Refining a minibinder against a bacterial YlxP-like protein

The starting design is a 79-residue minibinder that lays its strands against those of its target, a bacterial YlxP-like protein. Every structure and outcome here is computed; none comes from an experiment.

Target: MFVGVLRLRLDIVGARSLKDKRSVVRSLKERAQSRMRVSIAEVGVLDDPRRATLGVAVVSNSAVMCDKVLADVAAMAGSLPHAVLTDRATEIVPFGDGGAGVQGGIEQALGRDDGDLGASSDMVEDAEDDE

Starting design: SNYDGVTAERQEDGTIIVTDKNGNQGPATVLEAHIEQESEDDIYLRLLVEAVVDGEERLYALLIHLDTREIRVEYPFSR

Predicted structure:
Amino acid sequence: MFVGVLRLRLDIVGARSLKDKRSVVRSLKERAQSRMRVSIAEVGVLDDPRRATLGVAVVSNSAVMCDKVLADVAAMAGSLPHAVLTDRATEIVPFGDGGAGVQGGIEQALGRDDGDLGASSDMVEDAEDDE
Amino acid sequence: SNYDGVTAERQEDGTIIVTDKNGNQGPATVLEAHIEQESEDDIYLRLLVEAVVDGEERLYALLIHLDTREIRVEYPFSR
């Protein structure tokens, strides 16, 4: 089982406010998350509208799959209107076999479903503690 | 400090072992991974993990500092 981590740096072309930056970041999140199960967050200096640093994480049983998904996110970032991808760094971290409960296989990594194994829901603490 | 005296250590093979305050241990199974920031220079990989500790399945949040690689344990529902 592996966790892939990607750090991206973007210059936000023509940004005049933090709202402009947040619009670009949201567009990337929506595009990536419509196709893939990834976590994306803005990190670093948050109050500069001209630059964004993004952290991306993905979980897979395949290191190759982690690398491919992160490369696809970087390609999406590089194709954004109003942004220039200026830096990227990738790390794939192994976490051993851990046991059950980790989603494996490419179909579950595509984000077609609830993100757990099949019919299993996240009714444990996640579904009830959304406040 | 760590939630409820629980520690987590990464082994040479990458496996994370959770040890509770009573010395009960289990390997961590990663369920979710997120990027979180506490300050400009303190960026973490936050892992929601499951471990069998003292015969019970328990959830923990493991925060791995991306620069120092130190692991902190939090209650998984901290906000």

Binder Ile16, Val30, Leu47 and Ile64 gather around target Phe95. Binder Ala33 and Leu45 meet target Val3, Ile35 lies over target Gly55 to Ala57, and Gln37, Glu40 and Ile43 engage the target's Val43 to Val45 loop.

Round 1. True or false: with binder Asp13 to Arg, Ile35 to Arg and Leu45 to Met, the design no longer binds as well as at the start.

Prediction: True, it binds far less well, with no reliable placement, and the start is kept. Arg35 brings a charge to the nonpolar target patch that isoleucine covered, a plausible cause, though the three substitutions are not separated.

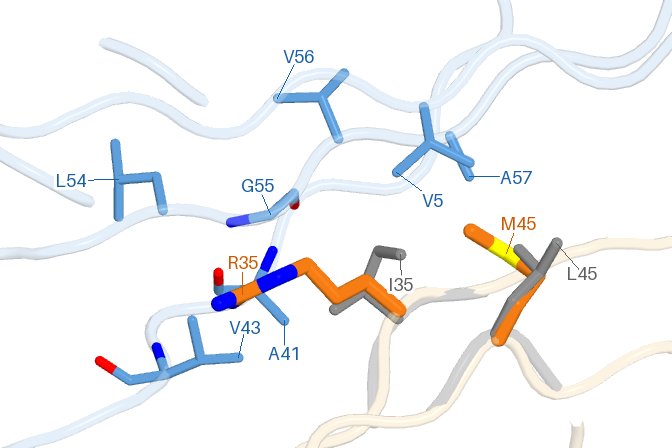
Ile35 to Arg and Leu45 to Met, overlaid on the earlier pose, with old side chains gray, new ones orange, and target residues including Val5 and Ala57 blue. Dashes in these pictures mark polar contacts in a single prediction; the description keeps to bonds found in a majority of the models.

Round 2. How does binder Arg10 to Gln affect recognition of the target?

Prediction: Recognition improves greatly, making this the best design so far. On the first strand, arginine's hydrogen bond to the target Pro94 backbone gives way to faint contact with target Val93 and Phe95, and the binder repositions. These contacts do not explain the gain.

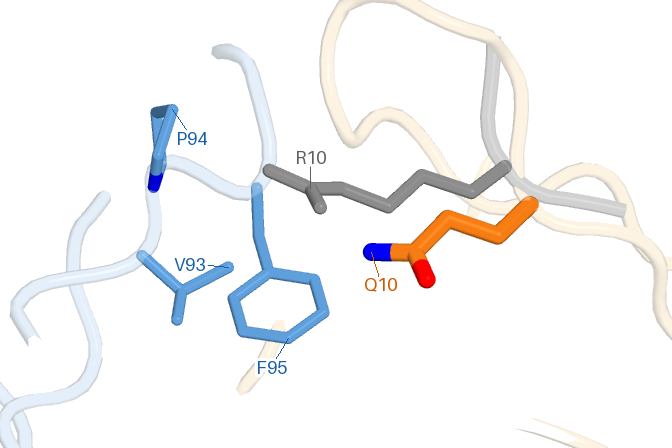
Arg10 to Gln beside target Val93, Pro94 and Phe95.

Round 3. True or false: binder Thr15 to Tyr, Leu31 to Gln and Ala33 to Gly would cost some binding.

Prediction: True, much binding is lost, and no dependable complex emerges. Thr15 and Leu31 only grazed the target, whereas Ala33 rested on target Val3. Glycine removes that methyl group and may loosen the strand, but any of the three could contribute.

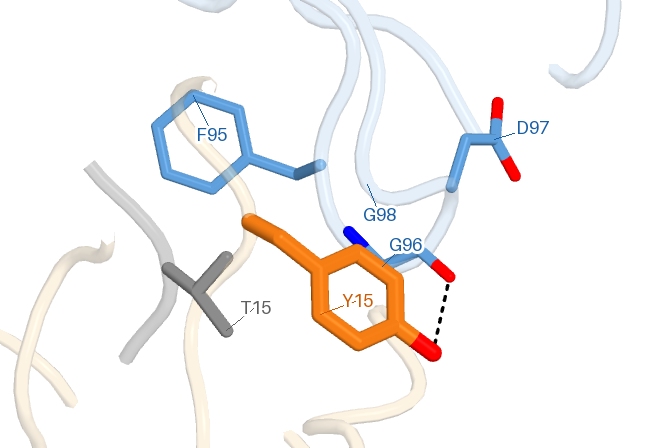
Thr15 to Tyr near target Phe95 to Gly98.

Round 4. What consequence does binder Gln10 to Leu have for binding?

Prediction: Binding becomes far weaker, leaving the binder's position uncertain. Glutamine's light contact with target Val93 and Phe95 hardly accounts for this, but the position may need a polar side chain.

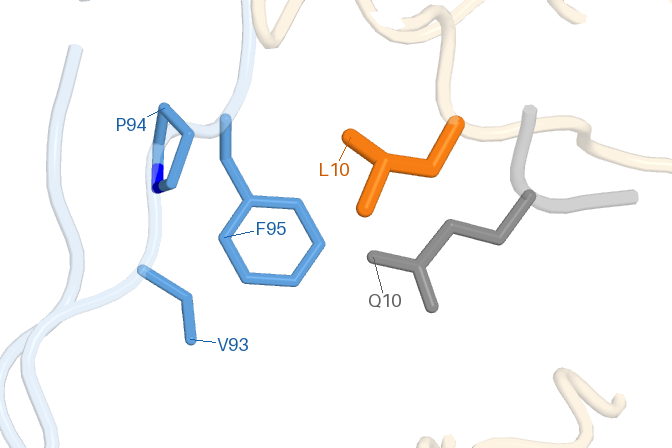
Gln10 to Leu beside target Val93, Pro94 and Phe95.

Round 5. Do Val6 to Ile, Gln10 to Leu and Asp13 to Asn render the binder less effective?

Prediction: Yes, far less effective, with no trustworthy docking. Loop residues Val6 and Asp13 had little or no target contact, so Leu10, damaging by itself, is probably explanation enough.

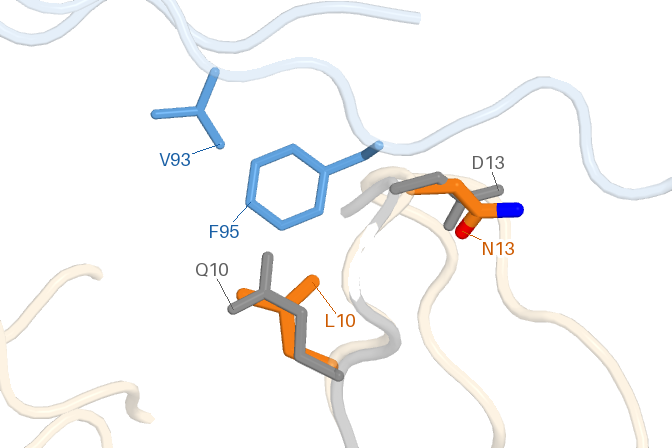
Gln10 to Leu and Asp13 to Asn, overlaid on the earlier pose, with target Val93 and Phe95.

Round 6. Relative to the best design so far, would binder Gln10 to Leu, Lys21 to Glu and Ala33 to Val raise or lower binding?

Prediction: Lower it sharply, most likely. The binder moves, and position 33 trades target Val3 for Ala57, Val58 and Val59. Neither Leu10 nor loop residue Glu21 holds a steady contact. With Leu10 present, valine's own effect is unclear.

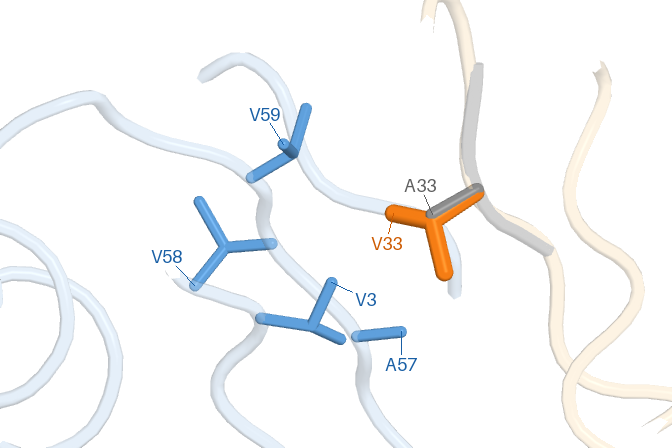
Ala33 to Val near target Val3 and Ala57 to Val59, with the old binder overlaid on the new pose.

Round 7. True or false: with Ala28 to His, Gln37 to His and Ile43 to Val, the binder no longer binds as well as the best design so far.

Prediction: True, it binds much less well. His28 reaches target Gly96 and Asp97, and binder Val43 still meets target Val43. However, His37 gives up glutamine's hydrogen bond to the target Gly44 backbone and touches target Leu46. Binder Ala33 and Ile64 also leave target Val3 and Phe95, losses that may outweigh the new contacts.

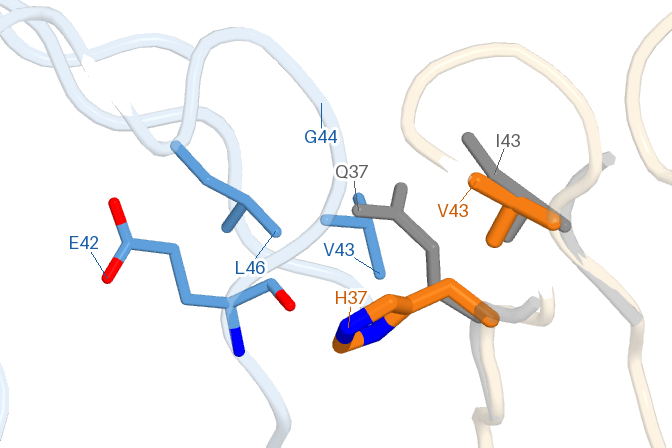
Gln37 to His and Ile43 to Val beside target Val43, Gly44 and Leu46.

Round 8. What effect do binder Val30 to Phe, Ile35 to Phe and Leu47 to Val have on recognition?

Prediction: Recognition suffers badly, and no convincing arrangement is found. Val30 and Leu47 flanked target Phe95, while Ile35 covered target Gly55 to Ala57. Two added rings may crowd the interface and the shorter Val47 may leave a gap, suggesting that shape matters alongside hydrophobicity.

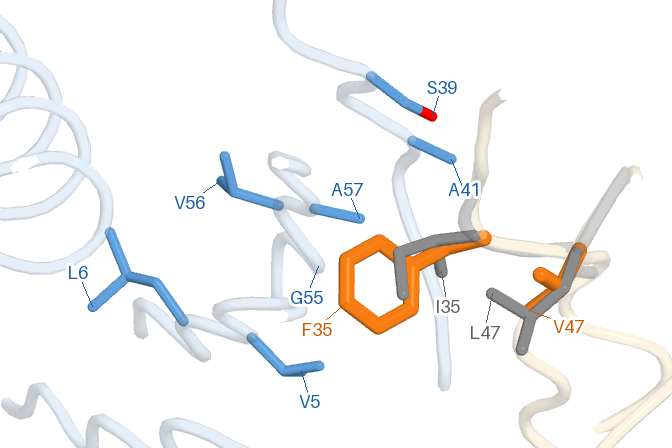
Ile35 to Phe and Leu47 to Val, overlaid on the earlier pose, near target Val5, Ala41 and Ala57.

Round 9. True or false: binder Asp13 to Ile, Ala28 to Gln and Leu31 to Glu would cost some binding.

Prediction: True, the loss is large. These residues merely brush target Pro94, Phe95 and Val59, respectively. The harm may be indirect: as the binder shifts, its Leu62 gains target Phe95, but its Ala33, Glu40 and Ile64 lose target Val3, Gly44 and Phe95.

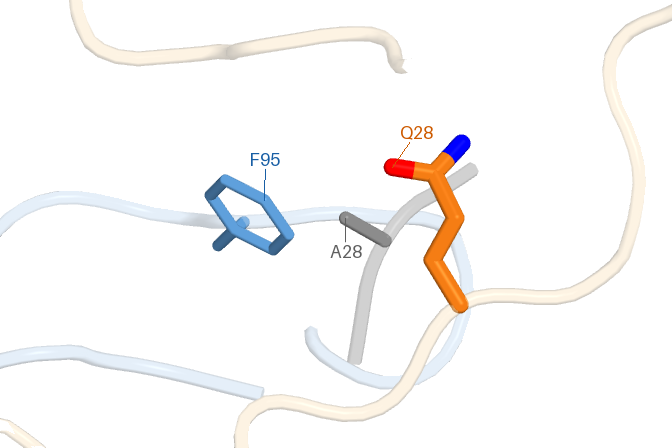
Ala28 to Gln near target Phe95, with the old binder overlaid on the new pose.

Round 10. What consequence do binder Pro27 to Thr, Val30 to Leu and His34 to Thr have for binding?

Prediction: Binding becomes much weaker. Thr34 stays against target Ser39, but Thr27 loses target Gly98, Leu30 exchanges target Phe95 for Met1, and binder Ala33 leaves target Val3. The longer leucine may displace the binder, though it is not tested alone.

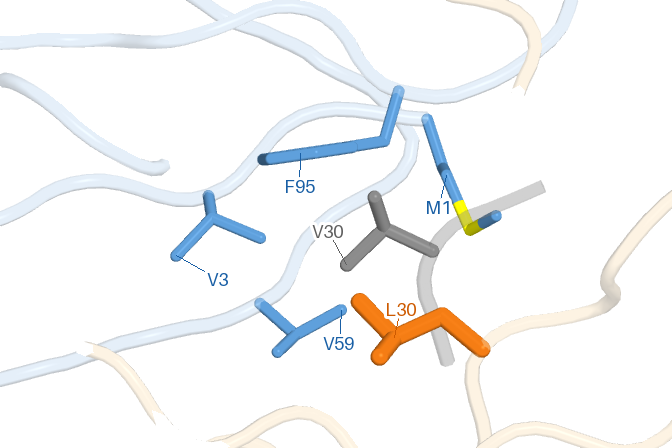
Val30 to Leu among target Met1, Val3, Val59 and Phe95.

Round 11. Does Arg69 to Lys render the binder less effective?

Prediction: No, about equally effective. Despite a shift in position, lysine preserves the salt bridge to target Glu91, suggesting that either positive side chain serves. The best design so far keeps Arg69 and still carries only Arg10 to Gln.

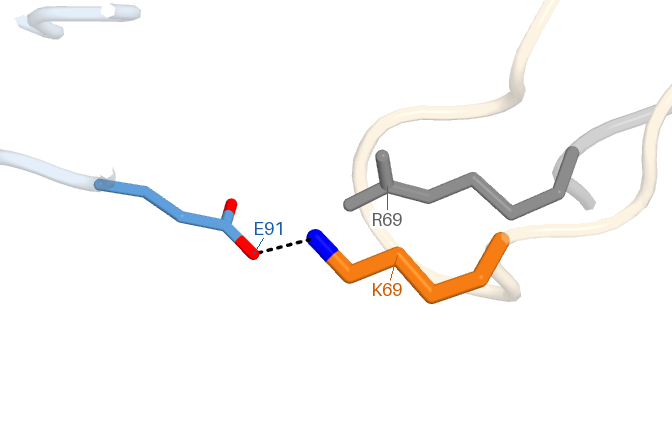
Arg69 to Lys beside target Glu91.

Round 12. Relative to the best design so far, would binder Ile35 to Val raise or lower binding?

Prediction: Lower it greatly, most likely, with no credible fit remaining. Ile35 hydrogen-bonded through its backbone to target Ser39 and covered target Gly55 to Ala57. Valine is just one carbon smaller, so the space above the target's glycine probably needs isoleucine's full reach.

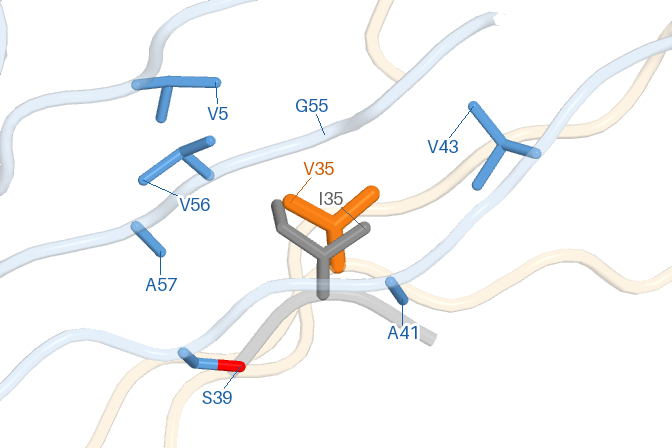
Ile35 to Val near target Ser39, Ala41 and Gly55 to Ala57.

Round 13. True or false: with Asp13 to Trp, Glu40 to Gln and Leu45 to Met, the binder no longer binds as well as the best design so far.

Prediction: True, it binds far less well and cannot be placed reliably. Glu40 lay against target Gly44 and Val45, and Leu45 against target Val3 and Val5. Flexible methionine may fit those valines poorly, but as in round 1, Asp13 changes too, so the cause stays open.

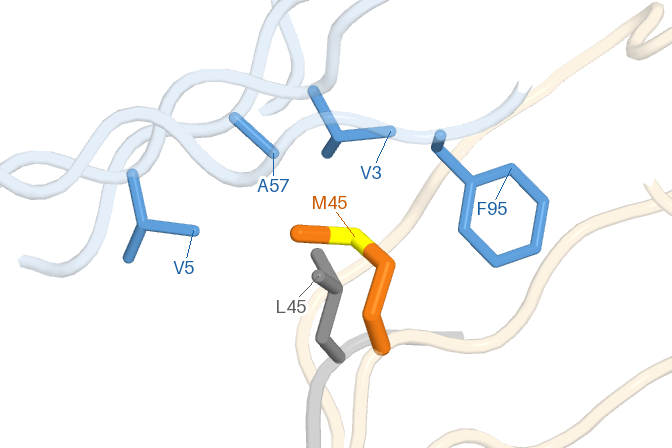
Leu45 to Met among target Val3, Val5, Ala57 and Phe95.

Round 14. How does binder Pro27 to Lys affect recognition of the target?

Prediction: Recognition suffers, and proline stays. Its compact ring sat against target Gly98, whereas lysine only skims target Asp97, forming no salt bridge. The lost packing may explain the decline.

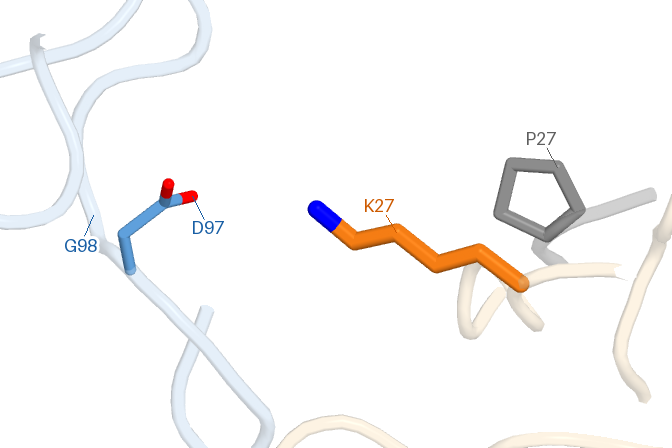
Pro27 to Lys beside target Asp97 and Gly98.

Round 15. True or false: binder Pro27 to Glu, Leu47 to Phe and Arg69 to Met would cost some binding.

Prediction: True, binding falls steeply, with no well-defined complex. Proline's contact with target Gly98 is gone, Phe47 may crowd target Phe95, and neutral methionine cannot form the salt bridge to target Glu91. Each could contribute.

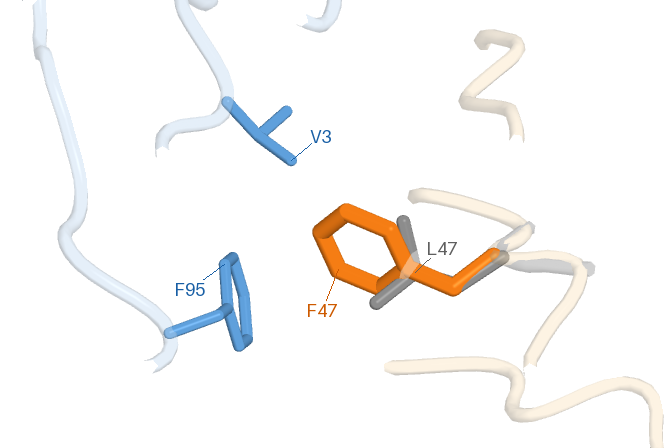
Leu47 to Phe, overlaid on the earlier pose, near target Val3 and Phe95.

Round 16. What consequence do binder Gln10 to Arg, Glu12 to Lys and Leu31 to Gln have for binding?

Prediction: Binding becomes stronger, and all three are kept. Arg10 recovers its hydrogen bond to the target Pro94 backbone, and in the shifted complex both it and binder Leu45 press against target Phe95. Lys12 and Gln31 make no lasting target contact. Since arginine fared worse than glutamine in round 2, one or both probably help indirectly.

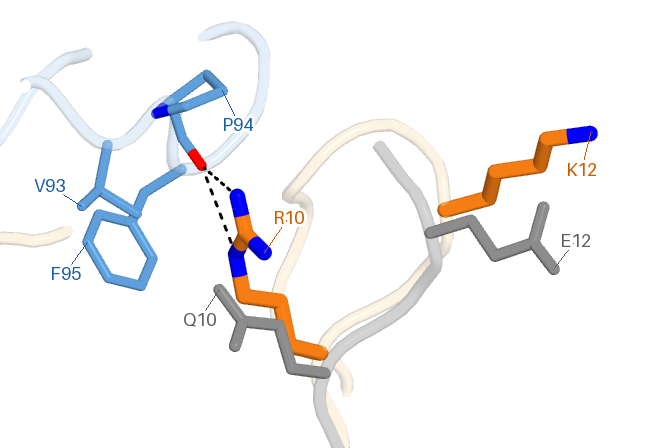
Gln10 to Arg and Glu12 to Lys near target Val93 to Phe95, with the old binder overlaid on the new pose.

The best design overall comes from round 16: SNYDGVTAERQKDGTIIVTDKNGNQGPATVQEAHIEQESEDDIYLRLLVEAVVDGEERLYALLIHLDTREIRVEYPFSR

It differs from the start only by Glu12 to Lys and Leu31 to Gln, yet is predicted to bind far better, through a confidently modelled interface.

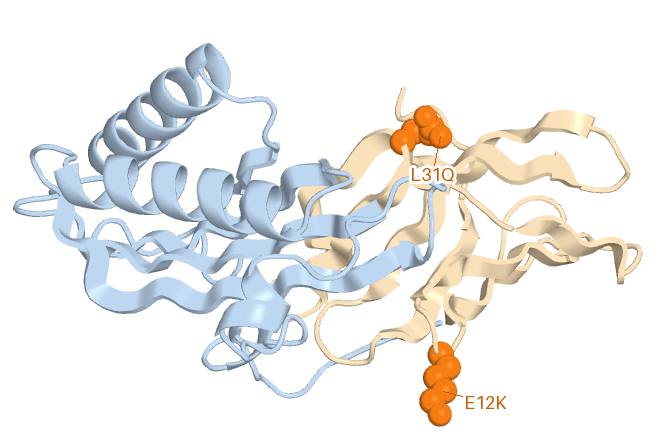
The final complex, with the target pale blue, the binder pale orange, and binder Lys12 and Gln31 as orange spheres.

For this target, the predictions favor closely fitted aliphatic side chains on the binder's strands: Ile35 over target Gly55 to Ala57, Ala33 and Leu45 at target Val3, and Ile16, Val30, Leu47 and Ile64 around target Phe95. At the edges, they favor Gln37 bonding to the target Gly44 backbone, proline at binder position 27, and a positive residue at 69 facing target Glu91. Binder position 10 does best as glutamine, or as arginine accompanied by Lys12 and Gln31. Single substitutions argue against Leu10, Val35 and Lys27. Combined ones warn, less conclusively, against charge or bulk at 35 and against resizing the residues that meet target Val3 and Phe95.